The target is an NTP pyrophosphohydrolase MazG putative catalytic core domain-containing protein from Nostocaceae.

Target sequence: MTPVVKPSSWLEKGIQLKKVNNINLFKITDELSDRMQELVDKKTADSQTPEEEAELEAIGELVIIVTYINGMIANEARESNEPGNRDMGIDRN

Starting nanobody binder, numbered sequentially along the chain: EVQLVESGGGLVQAGGSLRLFCAASGFLISLNAMAWLRQAPGKRREWVATIDPIGNTAYADSVKDRFTISRDNAKNTVSLQMNSLKPEDTAIYFCARLKYFPAGINDPEYDYWGQGTQVTVSS

Modelled complex:
């Protein structure tokens, strides 16, 4: 039985674009973040159902995918040499 | 309840080493980007290092090649190995969780902080 807990299940409601320093990156929505926290709380309390365990695993896979894609986007923007695209997370003191 | 607790700070002579630890509870570090920041007396809090969910790392130029951020997902901890310490590394070091996942984004948002651990490097 395959519940609605595949990584793709959260694409529409769990992922949004956000513009950061003229770069569009993918961000986890508050809705998904809240659900992630709920599932982690249940895991800590040893009260997850098997379905909830599978859901948390699926969300974890989505996080990995989003992290990887955002890394590629950020790296490409850094290499473009366009004004405003080169200022990436450097110690400014 | 989300908590971050730093430890491992102390007094060390210049050229020495320290390893800081950040114990996380209430969330999984495997699903979050985590960072170390520091604040010297009278200075603004400055970013030191970041590690993201896939293990990519980024470092401030001032600590590159001397500091190493790492994590232990099984223990739910983040570490900062600090080598070749200098008096200018003296600061309170904070562990923080990033609100966004990508490491190295300029001007990131942090949603949780630890209370910090003092590192003092004597000359």
């Amino acid at each position: 039985m395959t519940p609605v807990v595949k990584p793709s299940s959260w694409l529409e409601k769990g992922i949004q674009l956000k513009k950061v320093n003229n770069i569009n990156l993918f961000k986890i929505t508050d809705e998904l973040s809240d659900r992630m926290q709920e599932l982690v709380d249940k895991k800590t309390a040893d009260s997850q159902t098997p379905e909830e365990e599978a859901e948390l695993e699926a969300i974890g896979e989505l996080v990995i995918i989003v992290t990887y894609i955002n890394g590629m986007i950020a790296n490409e923007a850094r290499e473009s040499n366009e004004p405003g695209n080169r200022d990436m997370g450097i110690d400014r003191n | 309840e989300v908590q971050l607790v730093e430890s491992g700070g102390g007094l060390v002579q210049a050229g020495g080493s320290l390893r800081l630890f950040c114990a996380a509870s209430g969330f999984l570090i495997s699903l979050n980007a985590m960072a170390w920041l520091r604040q010297a007396p009278g200075k603004r809090r400055e970013w030191v290092a970041t590690i993201d969910p896939i293990g990519n790392t980024a470092y401030a130029d001032s600590v590159k090649d001397r500091f190493t951020i790492s994590r232990d997902n099984a223990k739910n901890t983040v570490s900062l190995q600090m080598n070749s310490l200098k008096p200018e590394d003296t600061a309170i070091y904070f562990c923080a969780r990033l609100k966004y996942f990508p490491a190295g984004i300029n001007d990131p948002e942090y949603d949780y902080w630890g209370q910090g651990t003092q590192v003092t490097v004597s000359s």

Every structure and binding outcome described here is computed rather than measured.

The first candidate changes binder P to V at position 53, in CDR2, and I to L at position 105, in CDR3. Predicted binding is roughly preserved. V53 rests against target V63 as the proline does, and L105 keeps the isoleucine's contacts with target V20 and L25. Both sites appear to accept a similar nonpolar side chain in this pose, and the starting design remains the baseline.

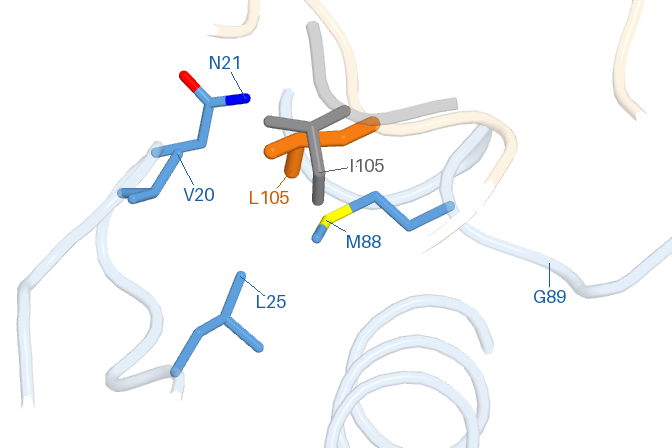
I to L at binder position 105 beside target V20, N21, L25, M88 and G89, with the old side chain gray, the new one orange and target residues blue. Each close-up shows one of several predicted models, with close polar atoms joined by dashes; the description keeps to bonds found in a majority of the models.

With L to G at position 28, in CDR1, and P to L at position 53, the binder is predicted to bind far less readily. In the baseline, L28 covers target V40 and P53 meets target V63; the candidate has no reliable placement. Glycine removes a hydrophobic side chain, while leucine adds bulk and releases proline's backbone constraint, so either mutation could be responsible.

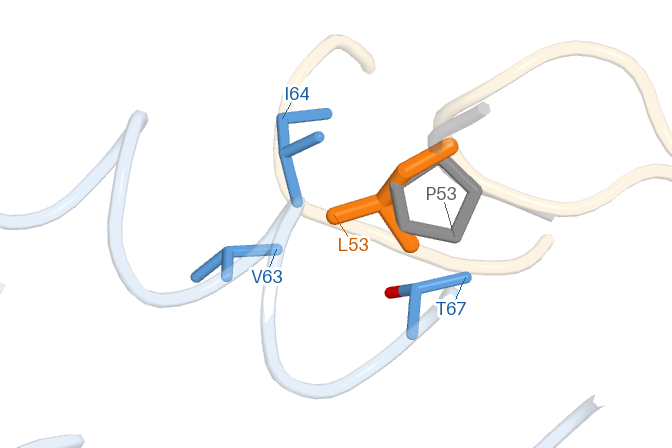
P to L at position 53, overlaid on the baseline pose near target V63, I64 and T67.

A binder with F to R at position 101 and N to V at position 106, both in CDR3, is expected to bind less avidly than the baseline. F101 lies against target I28 and V63, while N106 touches target M88 and forms a backbone hydrogen bond to target N21. The new contacts are uncertain. Placing a charge against a nonpolar patch is a plausible cost, although the mutation at 106 may also contribute.

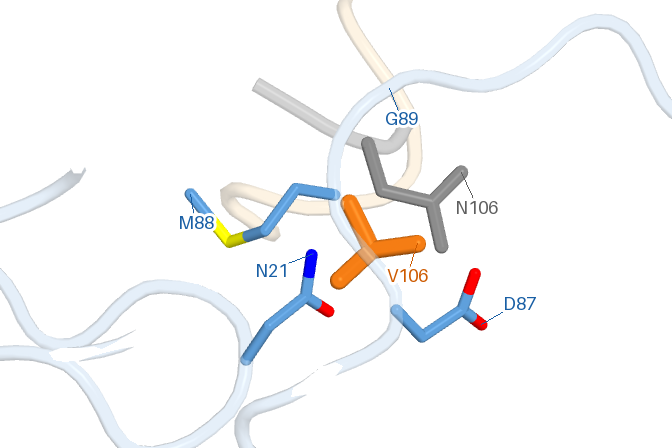
N to V at position 106, overlaid on the baseline pose near target N21, D87, M88 and G89.

Introducing Y to E at position 100 and F to L at position 101 increases predicted affinity. Binder Y100 hydrogen-bonds to target K18 and lies along K18 and K27; E100 forms a salt bridge with K18 and still touches K27. The pose shifts, and L101 keeps the contacts with target I28 and V63 while adding V66 and a backbone hydrogen bond to N70. An acid suits the neighboring lysines, and leucine may fit the hydrophobic patch better than a ring, but their contributions are not separated. Both mutations enter the baseline.

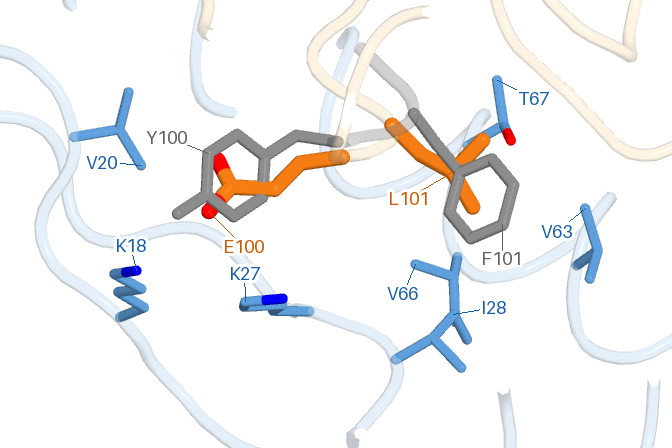
Y to E at position 100 and F to L at position 101, with target K18, K27, I28, V63 and V66.

The candidate with F to E at position 27 and I to T at position 105 falls far below the new baseline in predicted binding. Binder F27 only grazes target Q37 and V40, whereas I105 sits against target L25. No dependable pose emerges. Threonine offers L25 less nonpolar surface, and losing the aromatic ring could disturb the shape of CDR1.

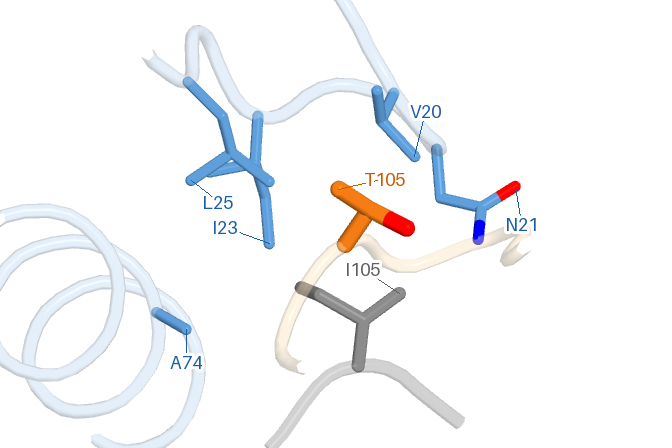
I to T at position 105, overlaid on the baseline pose near target V20, N21, I23 and L25.

For L to W at position 31 with D to N at position 107, predicted binding moves sharply downward. L31, in CDR1, contacts target M36, while D107, in CDR3, has no consistent target partner. The candidate cannot be placed with confidence. Tryptophan may be too large for the space beside M36, but the loss cannot be assigned to it alone.

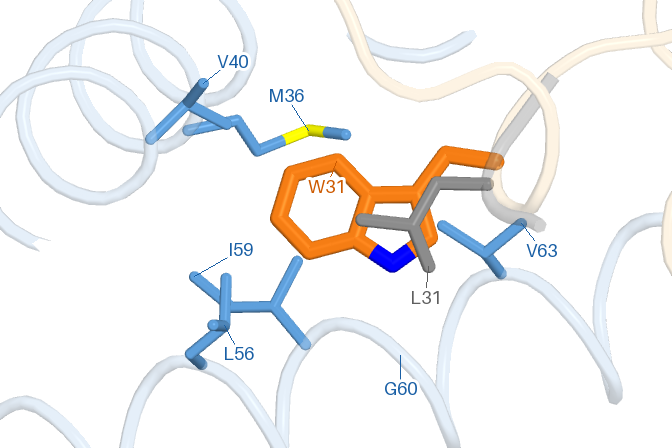
L to W at position 31, with target M36, V40, L56, G60 and V63.

Predicted binding under the single mutation D to G at position 107 is severely impaired. The contacts do not explain this, since D107 makes no lasting contact with the target and the candidate's pose is unresolved. The aspartate may support the conformation of CDR3, or glycine may leave the loop too flexible.

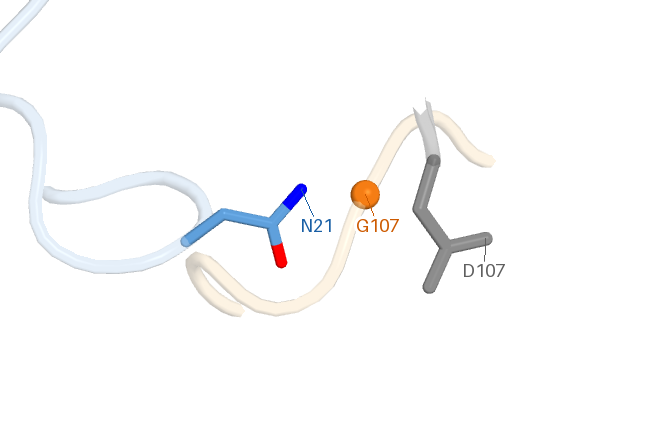
D to G at position 107, overlaid on the baseline pose near target N21.

Carrying L to Y at position 101, the binder is predicted to engage the target less readily. In a shifted pose, Y101 still meets target I28 and V63 and gains a backbone-to-backbone hydrogen bond with I28, while binder P102 comes against target N70. However, leucine's contact with target V66 and its backbone hydrogen bond to N70 disappear. The ring probably seats the loop less well on this helix.

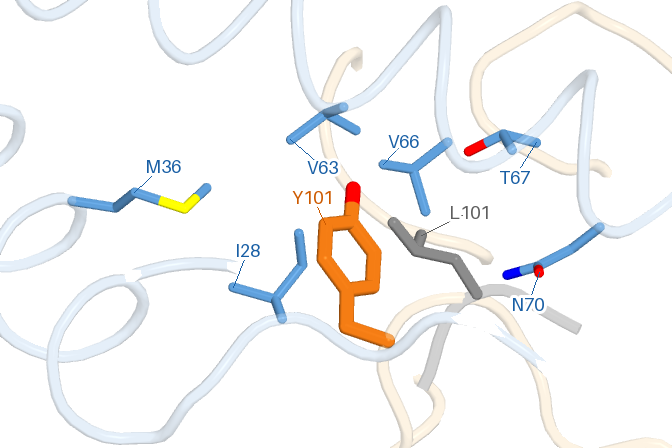
L to Y at position 101, with target I28, V63, V66 and N70.

The pairing of P to V at position 53 and I to L at position 105, now applied to the baseline containing E100 and L101, is expected to bind less avidly. V53 adds target I64 to proline's contacts with V63 and T67. The pose moves, however, and L105 leaves target L25 and only brushes M88 and D91. Losing L25 may outweigh the added contact. The same pair is about neutral in the starting design, so its effect depends on the surrounding sequence.

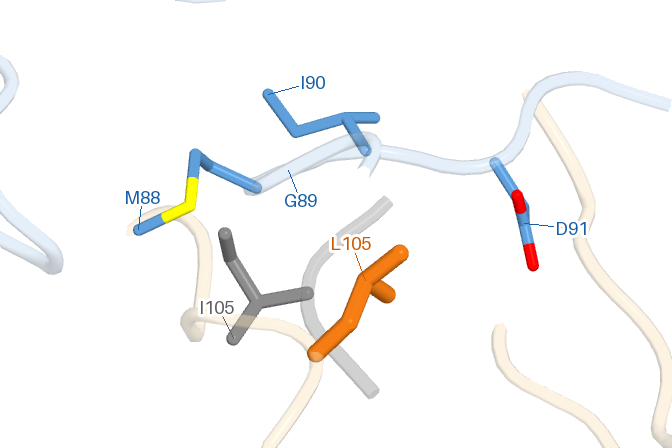
I to L at position 105, with the baseline overlaid on the candidate's pose near target M88, G89, I90 and D91.

Introducing L to K at position 28 and I to L at position 54 greatly decreases computed affinity. In the baseline, L28 meets target V40, and I54, in CDR2, lies across target I64, T67 and Y68. The candidate has no trustworthy pose. Lysine would bring charge to a hydrophobic contact, and leucine's different branching may match the helix surface less closely.

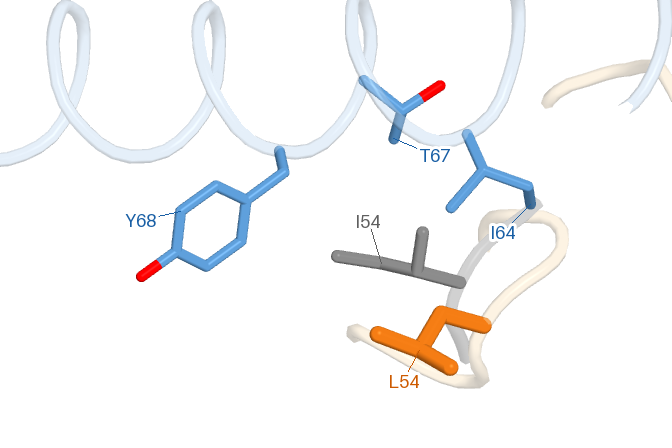
I to L at position 54, overlaid on the baseline pose near target I64, T67 and Y68.

The candidate with I to R at position 54 and L to I at position 101 underperforms the baseline in predicted binding by a wide margin. Its placement is uncertain, leaving the fate of I54's contacts and of L101's contacts with target I28, V63, V66 and N70 unknown. Arginine seems poorly suited to the largely nonpolar surface around target I64 and Y68, and isoleucine's branch near the backbone could crowd position 101.

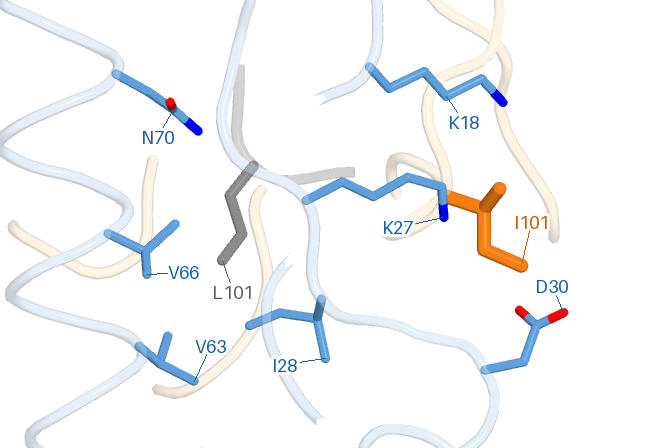
L to I at position 101, overlaid on the baseline pose near target I28, V63, V66 and N70.

For L to M at position 101 alone, the direction of predicted binding is downward. M101 retains target I28 and V63 in an altered pose but, like tyrosine, lacks the V66 contact and the backbone hydrogen bond to N70. This suggests that hydrophobicity is not enough and that leucine's shape matters.

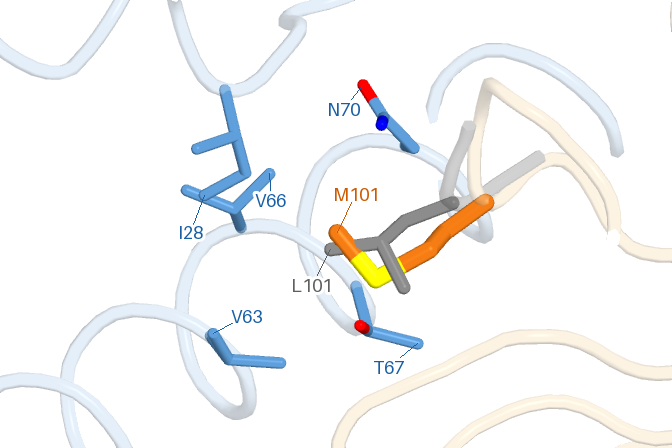
L to M at position 101, with target I28, V63, V66, T67 and N70.

Modelled binding under L to Y at position 28 and A to V at position 103 is impaired. Y28 contacts target V40 as leucine does. As the pose shifts, binder position 103 trades glancing contacts with target N70, G71 and A74 for a marginal one with I90. Both side chains grow without gaining a firm new partner, but the contacts reveal no clear cause for the decline.

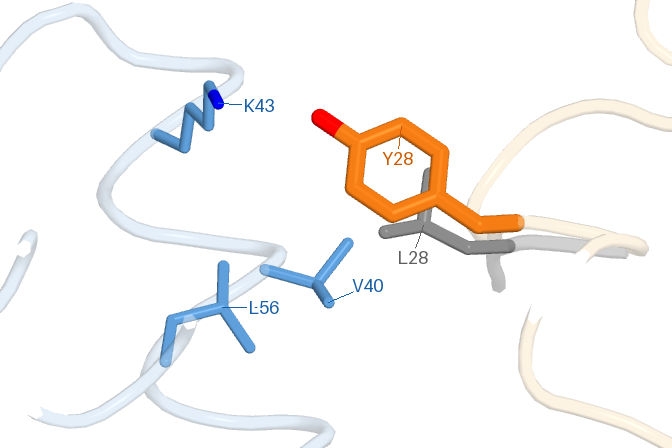
L to Y at position 28, with target V40, K43 and L56.

With P to G at position 53 and K to R at position 99, the binder is predicted to bind much less readily. P53 rests on target V63 and T67, while K99 only skims target K27; no convincing pose is found for their replacements. Arginine preserves the charge, whereas glycine gives up both packing surface and rigidity, although neither mutation is tested alone.

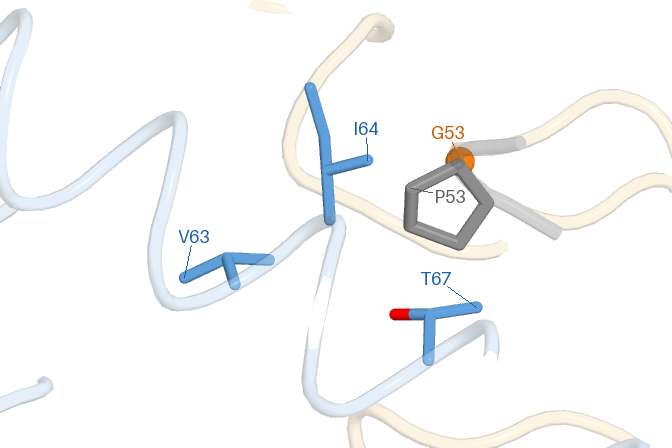
P to G at position 53, with target V63, I64 and T67.

The binder with P to W at position 102 is expected to bind more avidly than the baseline. P102 has no stable target contact, whereas W102 spreads over target N70, G71 and A74. The small glycine and alanine probably leave room for a larger side chain against this helix. The pose shifts and binder E100 loses its salt bridge to target K18, so the predicted gain does not require that bridge. W102 joins the baseline.

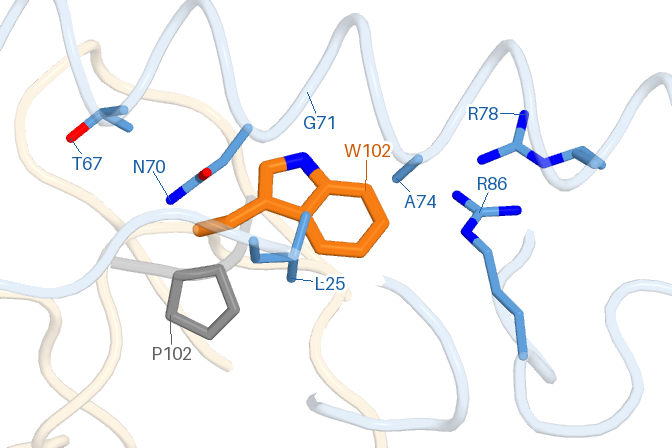
P to W at position 102, with target L25, N70, G71, A74 and R78.

Introducing W to V at position 102 and N to Y at position 106 increases predicted affinity. V102 keeps only target N70 among tryptophan's partners. Y106 preserves asparagine's backbone hydrogen bond to target N21 and adds packing against N21 and R86, whose flat amide and guanidinium groups can suit an aromatic ring. In the shifted pose, binder I105 regains target L25 and binder D107 forms a backbone hydrogen bond to N21. The gain may come from the tyrosine, from a smaller residue at 102 letting the loop settle, or from both. The two mutations pass into the baseline.

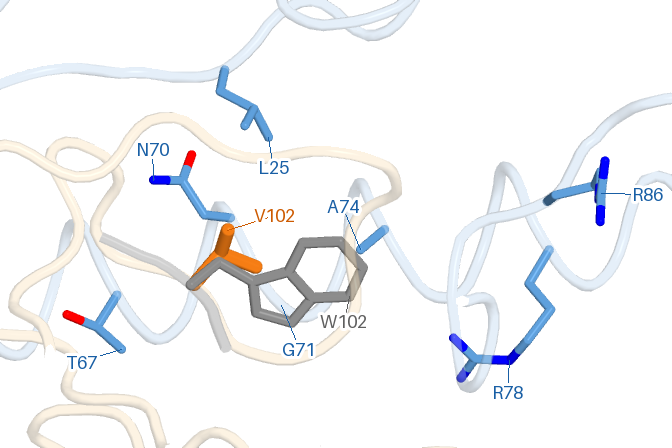
W to V at position 102, with target L25, N70, G71, A74 and R86.

The candidate with E to F at position 100 and V to I at position 102 trails the baseline in predicted binding. E100 now contacts target V20, and F100 extends this to K18 and K27; I102 keeps target N70 and adds L25. Despite the extra packing, binder D107 loses its backbone hydrogen bond to target N21. That loss, or the removal of an acid near the lysines, may account for the decline.

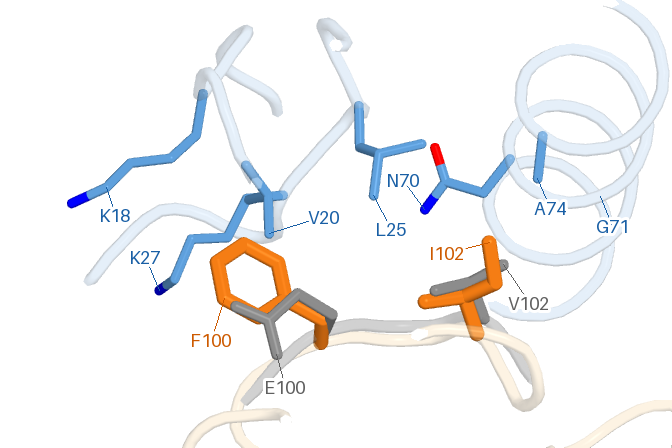
E to F at position 100 and V to I at position 102, with target K18, V20, L25, K27 and N70.

The best design in the series carries Y to E at position 100, F to L at position 101, P to V at position 102 and N to Y at position 106. Its predicted binding is far better than that of the starting design, and its interface is modelled with moderate confidence.

Final sequence: EVQLVESGGGLVQAGGSLRLFCAASGFLISLNAMAWLRQAPGKRREWVATIDPIGNTAYADSVKDRFTISRDNAKNTVSLQMNSLKPEDTAIYFCARLKELVAGIYDPEYDYWGQGTQVTVSS

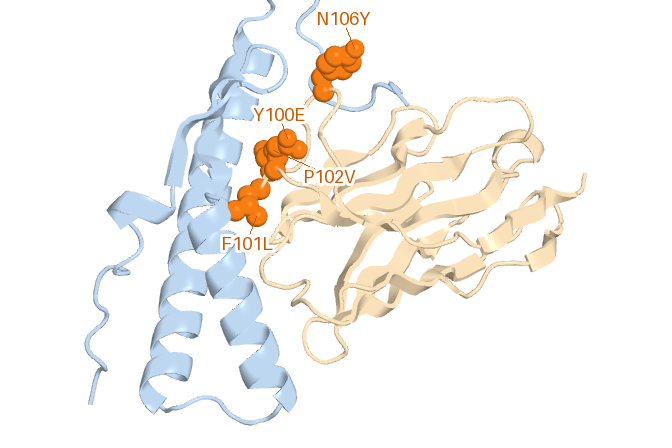
The whole final complex, with the target pale blue, the binder pale orange and side chains that differ from the start as orange spheres.

The predictions favor a binder that covers the target's helices with closely fitting nonpolar side chains. The clearest preference is leucine at binder position 101, which contacts target I28, V63 and V66, makes a backbone hydrogen bond to N70, and outranks both tyrosine and methionine. In CDR1, L28 covers target V40, L31 meets target M36 and V63, and G26 forms a backbone hydrogen bond to target Q37. In CDR2, D52, P53 and I54 together cover target V63, I64, T67 and Y68.

Elsewhere in CDR3, the favored arrangement has a hydrophobic residue at 102 reaching target N70, isoleucine at 105 against target L25, and tyrosine at 106 against target N21 and R86, with backbone hydrogen bonds linking both Y106 and D107 to N21. Glutamate at 100 rests on target V20 without its earlier salt bridge. Support for E100, V102 and Y106 comes only from paired mutations.

The predictions argue strongly against glycine at binder position 107. With less certainty, because the mutations come in pairs, they also disfavor glycine at 28 or 53, positive charge at 28, 54 or 101, tryptophan at 31 and threonine at 105. Added bulk appears useful only where the target has room for it, and more contacts do not by themselves mean better predicted binding.